Interviewer: The site on this FAS1-like dehydratase domain-containing protein from Nocardiaceae mixes an exposed strand edge with greasy and charged side chains. A binder must cover that surface while making up for the hydrogen bonds to water that it displaces.

The target sequence is: MTVTVRETVPAIVEKVGCHYIPPHDYEVGREQIREFARSVHDDHPAHRLETAAAGLGYSTLIAPVTFVSVIGTRLLPELFAHLLIGYSVSDVLHTDQQILLRRPLRVGDRVSSDLCLESFRQSAGSDVMVTSNTVTDKEGIEVITCRTTFVARTGGYTDPAIATALRNLMRS

The starting minibinder, 66 residues long, is: MIEVELEGEVDAEVFARAFFATNGLVPAFLDLVQRFYPGKRPVLVISSEKLSPDETLYTIRLRAVD

The two are predicted to dock like this:
Amino acid sequence: MTVTVRETVPAIVEKVGCHYIPPHDYEVGREQIREFARSVHDDHPAHRLETAAAGLGYSTLIAPVTFVSVIGTRLLPELFAHLLIGYSVSDVLHTDQQILLRRPLRVGDRVSSDLCLESFRQSAGSDVMVTSNTVTDKEGIEVITCRTTFVARTGGYTDPAIATALRNLMRS
Amino acid sequence: MIEVELEGEVDAEVFARAFFATNGLVPAFLDLVQRFYPGKRPVLVISSEKLSPDETLYTIRLRAVD
Repeated sequence: MTVTVRETVPAIVEKVGCHYIPPHDYEVGREQIREFARSVHDDHPAHRLETAAAGLGYSTLIAPVTFVSVIGTRLLPELFAHLLIGYSVSDVLHTDQQILLRRPLRVGDRVSSDLCLESFRQSAGSDVMVTSNTVTDKEGIEVITCRTTFVARTGGYTDPAIATALRNLMRS
Repeated sequence: MIEVELEGEVDAEVFARAFFATNGLVPAFLDLVQRFYPGKRPVLVISSEKLSPDETLYTIRLRAVD
């Protein structure tokens, strides 16, 4: 039997409470909205027809609520490089997602992301990390706040199937 | 097979499809439940709650239940 001796604080603890703002905005595109809505079978016409969006009071197409996850997935490399230090996407399982929606994303929005490592906790052989992305428009208005929970387990998350699934998430 | 549990007003199938489309971890989660939570059922819990006229909270959680 191997006895594990716990002696050092993981480097990621230094990042709790830290923020990282990626230097490039995400520009919300009409085609990206239509393709995403189609792929998830979201048949709401405001996601594909300008006139339907106008009927709801919007000047352009609006994205489904879940479209923000496309943005979040594209930011995973920077999240791990700057905040989830010491971990790779193959080490973690995404278990929880909260989306606080204040308004839908619209075609033409240029949004910035403010990533934060809100907490790190070790419990019963698992590392639990909670991160947030505060998404703001060009005016500085918070439009969406996402909160995500990642769970890592020593040795258990690095098998080929899990690593492959996590790597595919990072590429999309 | 993942069961979907719904709380509040939300289109559960659309949210589940969106979660799977942007999260390639579902097979990994099923494997995790089998390895670490034998005898439990994997479920996807989706809920929504209107916090104010202009704020709605959506929650999506992968869980293993009895």

How do they meet?

Designer: The structures and outcomes here are all computed predictions, plausible but unverified by measurement. The binder's third strand pairs with the target strand running from Thr95 to Leu101. Its first helix lies against target Val40, Val65 and Thr66, and its second reaches target Leu93.

Interviewer: The start is our working design, against which a step is judged. Is binding gained or reduced with Y58I and R61T?

Designer: Greatly reduced, in the prediction. Both sit in the third strand. Binder Tyr58 rests against target Val65 and Leu101, and the smaller isoleucine misses Leu101. Binder Thr61 adds a hydrogen bond to target Asp96, but binder Arg63 loses its salt bridge there, so either change could be responsible.

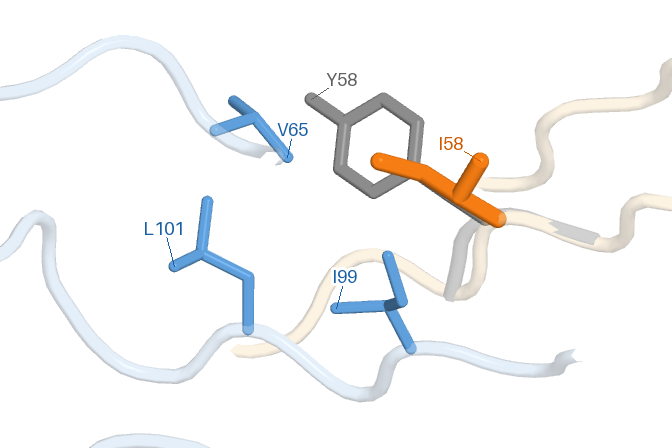
Y58I is shown with the old side chain gray, the new one orange, and target Val65, Ile99 and Leu101 blue. Throughout, dashed lines are the polar contacts of just the one model drawn; the text counts only contacts that most of the models share.

Interviewer: Does A21L with Y58I weaken binding?

Designer: Yes, it is predicted to. In the binder's first helix, Ala21 grazes target Val40, while leucine grazes target Ser69, and the binder shifts. Its Ile58 again misses target Leu101, which suggests that the tyrosine's reach matters.

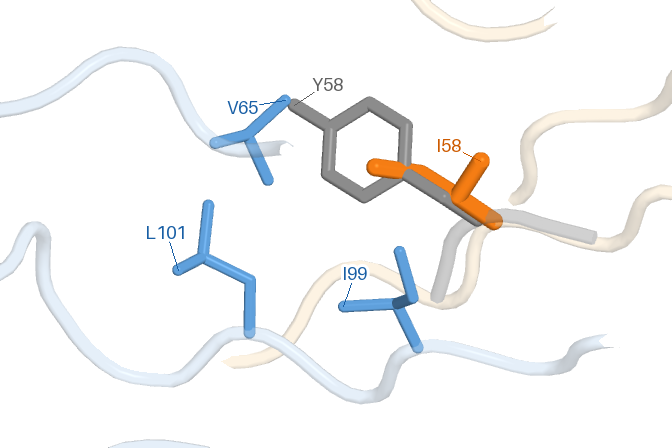
Y58I is shown beside target Val65, Ile99 and Leu101.

Interviewer: Is R35N with Y58L favourable or unfavourable for binding?

Designer: Strongly unfavourable, as modelled. Binder position 35, in the second helix, has no lasting contact either way. Binder Leu58 keeps the backbone bond to target Ile99 and leans on that residue, leaving Val65 and Leu101. The binder moves, and its Phe15 comes off target Val65 and Thr66. Being greasy is apparently not enough to replace the tyrosine.

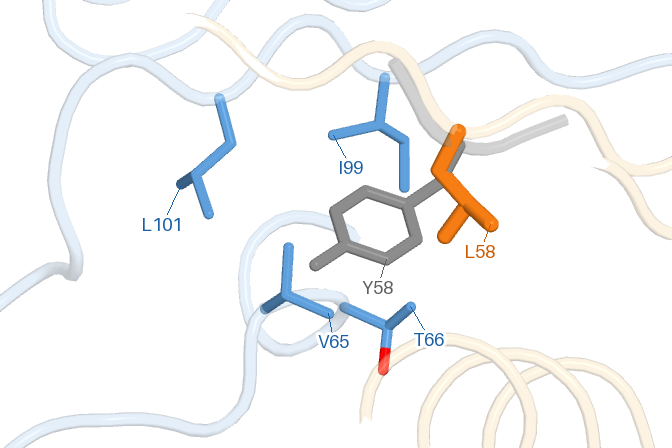
Y58L is shown with target Val65, Thr66, Ile99 and Leu101.

Interviewer: Suppose G24A, F36L, E55T and L62V are introduced. What happens to binding?

Designer: It is expected to weaken. In the binder's third strand, Thr55 lacks the glutamate's salt bridge to target Arg102, and Val62 loses the leucine's packing and backbone bond with target Thr95. The pairing may be loosening at both ends. Binder loop position 24 still only brushes target Leu169, and binder position 36 has no stable contact before or after.

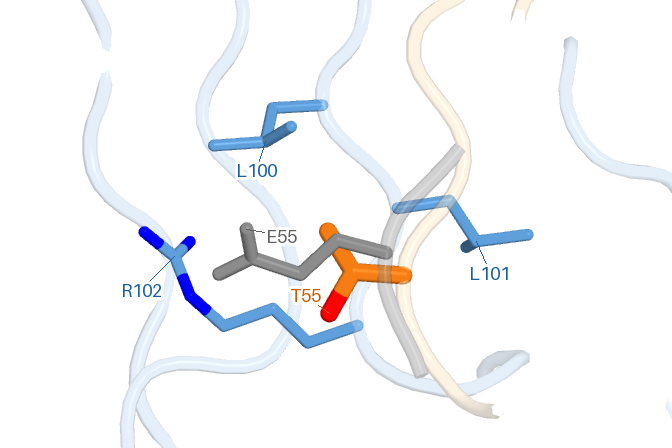
E55T is shown near target Leu100, Leu101 and Arg102.

Interviewer: Are R61P and L62E likely to make the binder stickier?

Designer: No, it is predicted to be far less sticky. Binder Arg61 and Leu62 lie against target Asp96 and Thr95, but the variant cannot be placed reliably, so its contacts are unknown. Proline may distort the strand, and glutamate would put a charge where leucine packs.

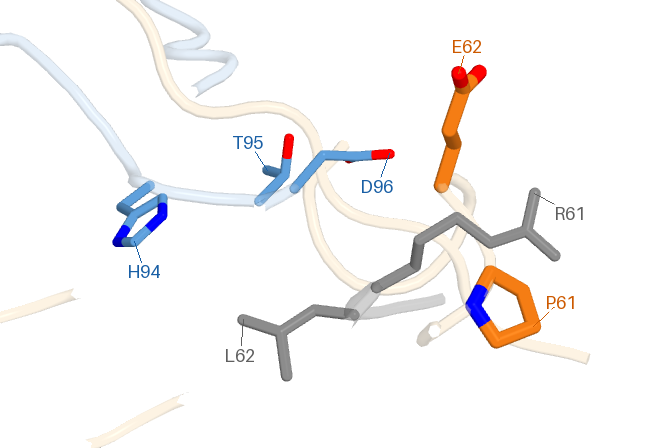
L62E and R61P are shown with target His94, Thr95 and Asp96, the variant laid onto the earlier design's pose.

Interviewer: Is binding gained or reduced with V26E and F29Y?

Designer: Gained, by prediction, and both second-helix changes enter the working design. Binder Tyr29 keeps the phenylalanine's contact with target Leu93 and adds a hydrogen bond to the backbone of target His94. A ring tipped with a hydroxyl seems suited to a greasy patch beside exposed backbone. Binder Val33 and Phe36 now reach that leucine too. Binder position 26 makes no regular contact, though an indirect contribution is possible.

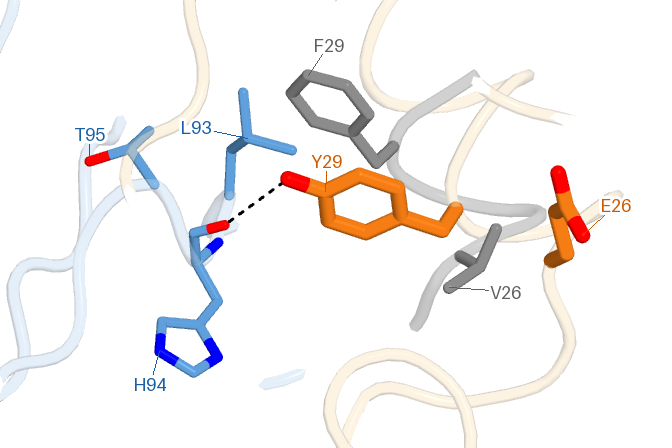
F29Y and V26E are shown with target Leu93, His94 and Thr95, the old binder laid onto the new pose.

Interviewer: Does Y29D with E55Q weaken binding?

Designer: Yes, predicted binding falls. Binder Asp29, short and charged, loses the tyrosine's hold on target Leu93 and His94. Neutral Gln55 in the binder gives up the salt bridge to target Arg102 and only skims Leu100. The two costs cannot be separated.

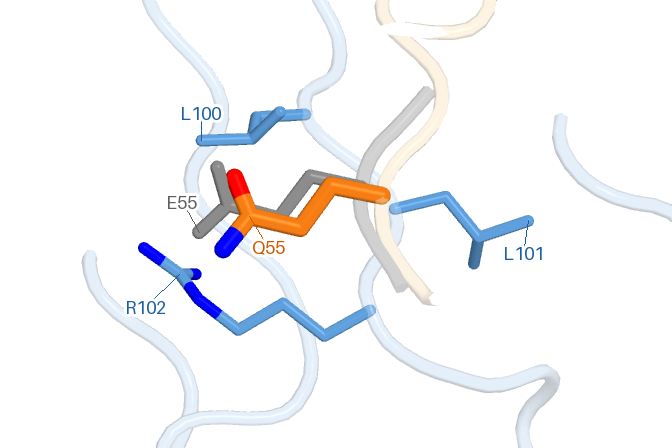
E55Q is shown beside target Leu100, Leu101 and Arg102.

Interviewer: Would you call A18S with E55K favourable or unfavourable?

Designer: Favourable for modelled binding, so both are carried forward. In the binder's first helix, Ser18 sits against target Thr66 as alanine does, and adds a hydrogen bond with little extra bulk. Binder Lys55 replaces the salt bridge with a positive charge near target Arg102, which ought to repel. The serine is therefore the likelier source of the gain, though it is never changed in alone.

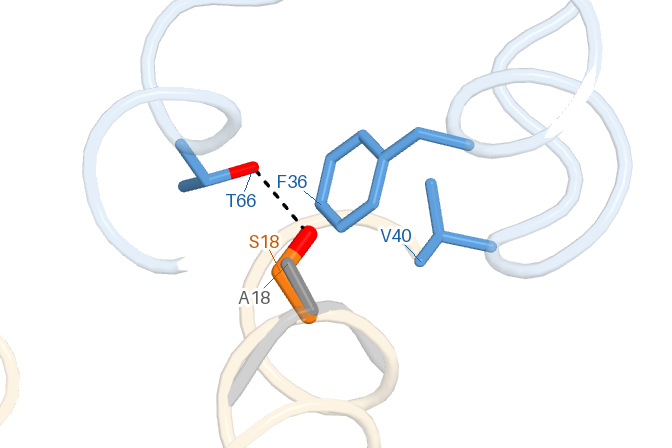
A18S is shown with target Phe36, Val40 and Thr66.

Interviewer: Suppose T22Q and K55E go in. What happens?

Designer: Predicted binding weakens sharply, even with the salt bridge to target Arg102 restored. Binder Thr22, in the first helix, nestles against target Ser69, whereas the longer glutamine only brushes target Val70. The binder shifts and its Asn23 loses a hydrogen bond to target His94, so glutamine probably fits poorly here.

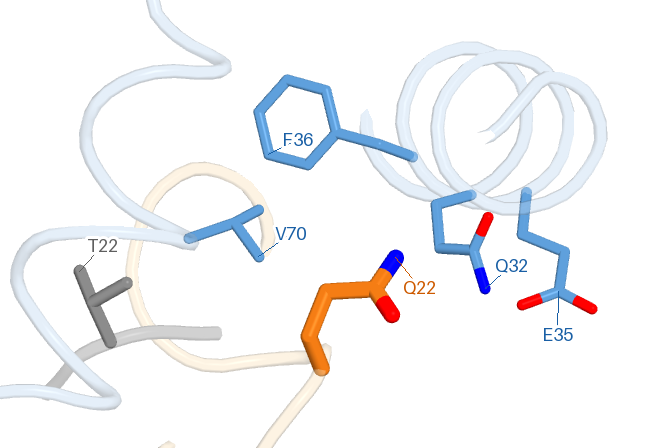
T22Q is shown with target Gln32, Glu35, Phe36 and Val70, the old binder laid onto the new pose.

Interviewer: Are L25Y and I60P likely to make it stickier?

Designer: No, much less sticky, as computed. In the binder's loop, Tyr25 loses the leucine's packing and backbone hydrogen bond with target Ser172. Binder Pro60 retains a backbone bond to target Gln97, but proline has no amide hydrogen to donate and generally suits strands badly. Either change could do the damage.

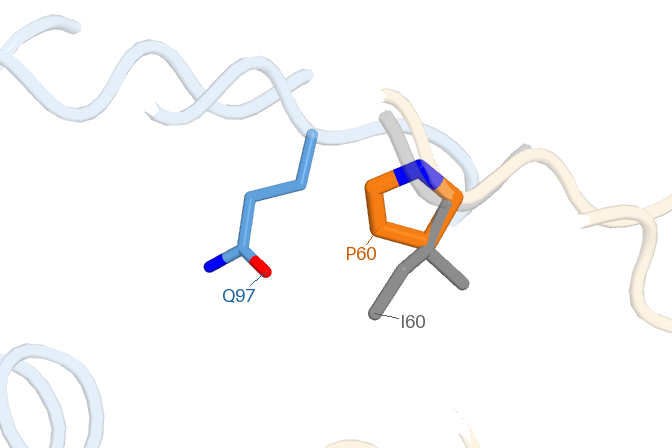
I60P is shown next to target Gln97.

Interviewer: Is binding gained or reduced with N23R and G24S?

Designer: Heavily reduced, in the prediction. Binder Asn23 lies against target His94 and hydrogen-bonds to it, while binder Gly24 lightly touches target Leu169 and Ser172. Neither replacement holds a contact. Arginine may be too long for this spot, and serine may restrict a loop shape that glycine allows.

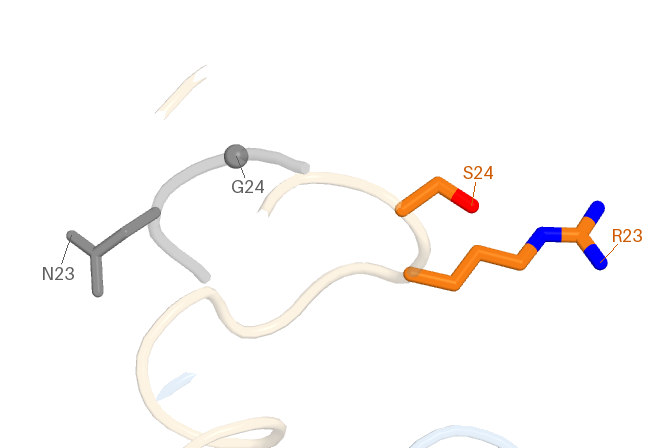
N23R and G24S are shown with the old binder laid onto the new pose and no target residue close enough to draw.

Interviewer: Do V14Y, R17T, T22S and F36W weaken binding?

Designer: Yes, they are expected to. The binder shifts: its Tyr14 loses the valine's contact with target Asp42, its Thr17 lacks the arginine's grip on target Val40 and His41, and its Ser22 leaves target Ser69. Binder Trp36 keeps target Leu93 while exchanging other neighbours. The loosened first helix is a plausible cause.

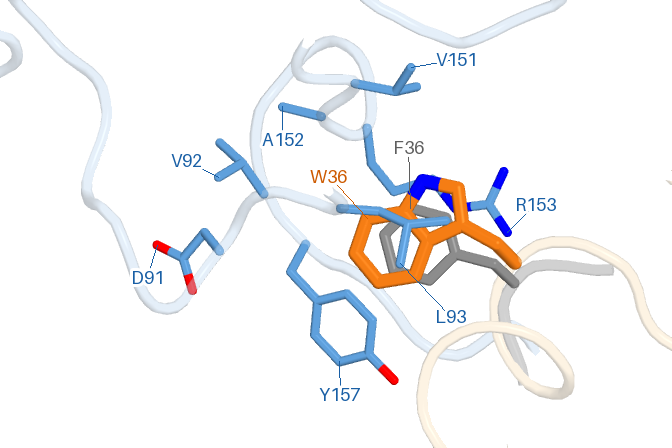
F36W is shown among target Asp91, Val92, Leu93, Val151, Ala152, Arg153 and Tyr157.

Interviewer: Is the set N23L, F36R, K55V and L62I favourable or unfavourable?

Designer: Very unfavourable for predicted binding. Binder Leu23 cannot make the asparagine's hydrogen bond to target His94. Binder Arg36 bonds to target Ser126, abandoning the phenylalanine's greasy contacts with target Leu93, Tyr157, Ile162 and Leu166. Those losses seem to outweigh binder Val55 removing the like charge near target Arg102. Binder Ile62 keeps the backbone bond to target Thr95 but loses the packing.

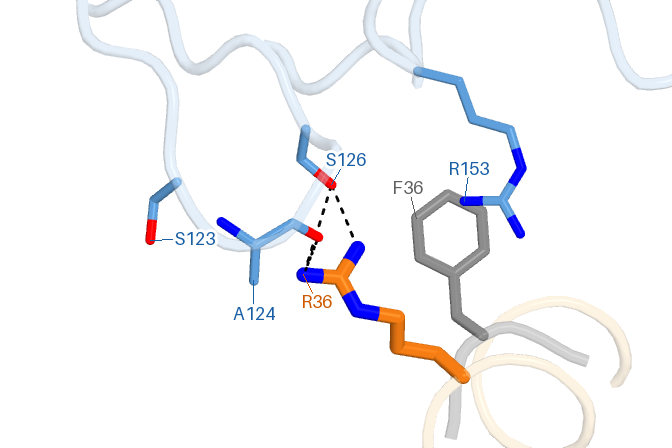
F36R is shown with target Ser123, Ala124, Ser126 and Arg153, the old binder laid onto the new pose.

Interviewer: Suppose L6A, L25G, R35E and K55E are introduced. How does binding respond?

Designer: It is predicted to improve, and all four join the working design. Binder Glu55 regains target Leu100 and the Arg102 salt bridge. Binder Phe36 picks up target Val92 and Ala152, and binder Tyr37 reaches target Leu93. Against that, binder Gly25 releases target Ser172, and binder Glu35 only grazes target Arg153, losing the backbone bond there and the packing on Ala161 and Ile162. Position 6, in the binder's first strand, stays out of the interface. No single change can take the credit.

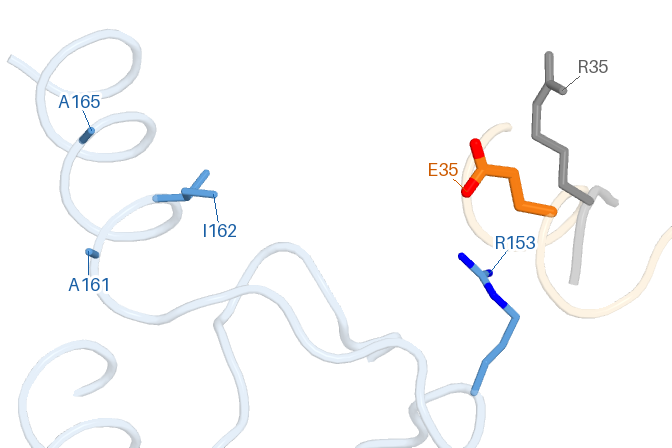
R35E is shown with target Arg153, Ala161, Ile162 and Ala165.

Interviewer: Are F15H, S18H, T56M and L62N likely to make it stickier?

Designer: No, less sticky, as modelled. Binder His15 keeps target Thr66 but loses Val65, perhaps because its ring is more polar. Binder His18 touches more than serine does and adds a hydrogen bond to target Asp42, while binder Met56 and Asn62 preserve the strand pairing. The contacts alone explain little, though burying polar groups may carry a cost.

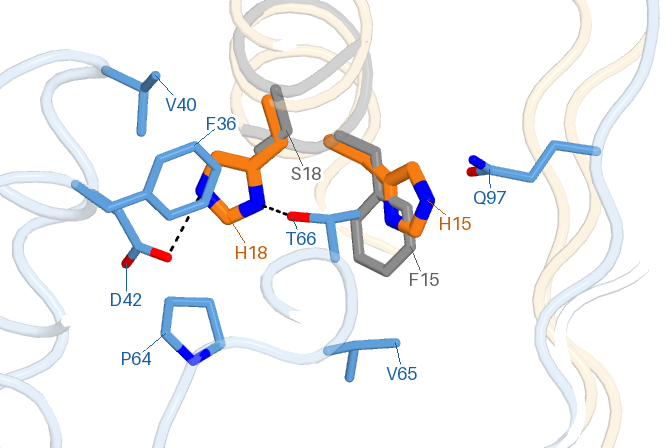
S18H and F15H are shown with target Phe36, Val40, Asp42, Pro64, Val65, Thr66 and Gln97.

Interviewer: Is binding gained or reduced with F36L and S48V?

Designer: Reduced, by prediction. Binder Phe36 spans target Val92, Leu93, Val151, Ala152 and Arg153, whereas leucine settles only against target Tyr157. Position 48, in the binder's second strand, holds no contact either way, so losing the broad ring is the likelier cause.

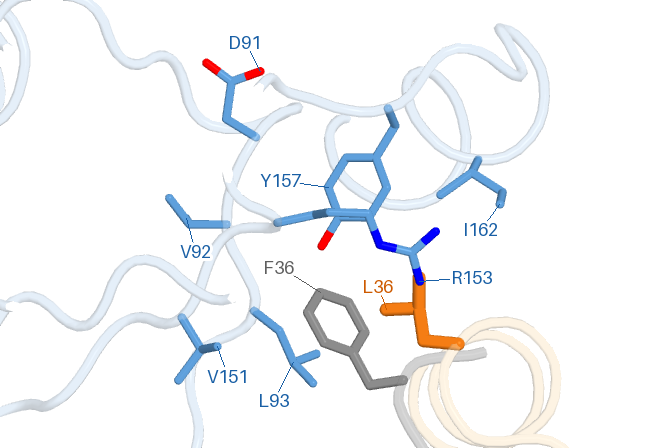
F36L is shown among target Asp91, Val92, Leu93, Val151, Arg153, Tyr157 and Ile162.

Interviewer: Do N23Q and Y29Q weaken binding?

Designer: Yes, computed binding drops. Both glutamines keep the hydrogen bonds to target His94, but binder Gln29 lacks the tyrosine's packing on target Leu93. That suggests the ring matters as well as the polar tip, although the extra length at binder position 23 may also count.

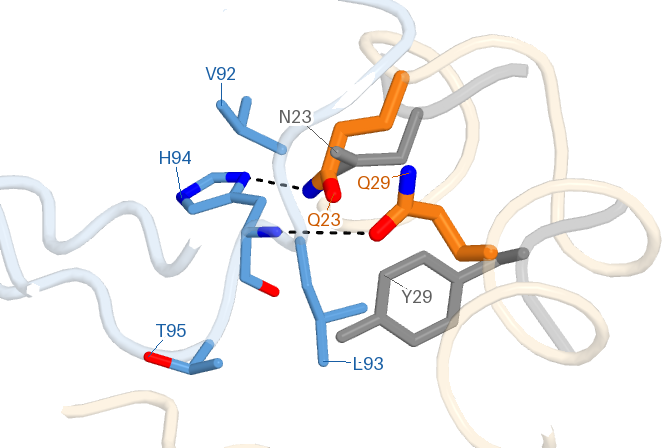
Y29Q and N23Q are shown with target Val92, Leu93, His94 and Thr95.

Interviewer: Are F19Q, E35P, L57F and T59S favourable or unfavourable together?

Designer: Unfavourable for predicted binding. In the binder's first helix, Gln19 trades ring packing on target His94 for a bond to its backbone. Binder Pro35 reaches target Ile162 but may strain the second helix, whose Leu32 leaves target Leu93. Binder position 57 moves from target Leu100 to Gln98, and binder position 59 remains marginal. Lost greasy packing may be the common thread.

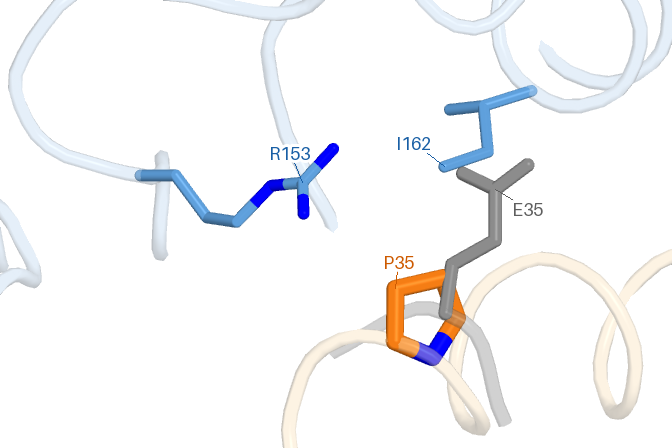
E35P is shown beside target Arg153 and Ile162.

Interviewer: Which design comes out best overall?

Designer: The one carrying L6A, A18S, L25G, V26E, F29Y and R35E, with binder Glu55 as at the start. Its predicted binding is far better than the starting design's, and its interface is modelled with confidence.

Its sequence is: MIEVEAEGEVDAEVFARSFFATNGGEPAYLDLVQEFYPGKRPVLVISSEKLSPDETLYTIRLRAVD

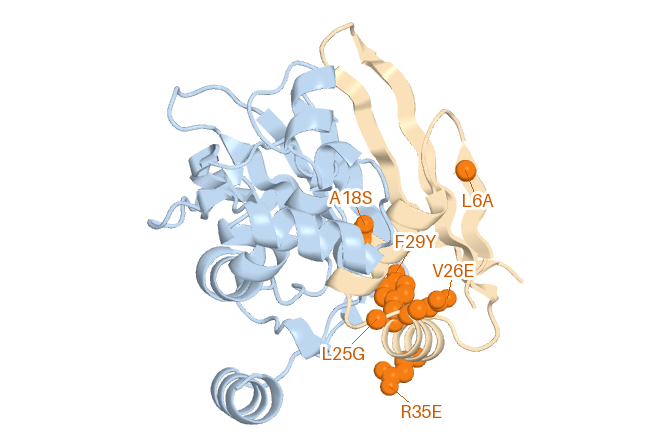
The whole final complex is shown with the target pale blue, the binder pale orange, and side chains that differ from the start as orange spheres.

Interviewer: What does this target want from a binder?

Designer: The predictions favour a strand paired along target Thr95 to Leu101 through binder positions 56, 58, 60 and 62, with Tyr58 bridging target Val65 and Leu101. Binder Glu55 complements target Arg102, although a design can improve without that salt bridge.

In the first helix and the loop after it, they favour binder Phe15 on target Val65, a long Arg17 reaching target Val40 and His41, small hydroxyl-bearing Ser18 and Thr22 against target Thr66 and Ser69, and Phe19 and Asn23 at target His94. In the second helix, they favour aromatic rings around target Leu93: binder Phe36 for broad packing, and Tyr29 for packing plus a hydrogen bond to the target's backbone.

They disfavour proline in the pairing strand, smaller or charged replacements for the interface rings, and trading greasy packing for a hydrogen bond. Since every step combines changes, each preference for a single position remains an inference.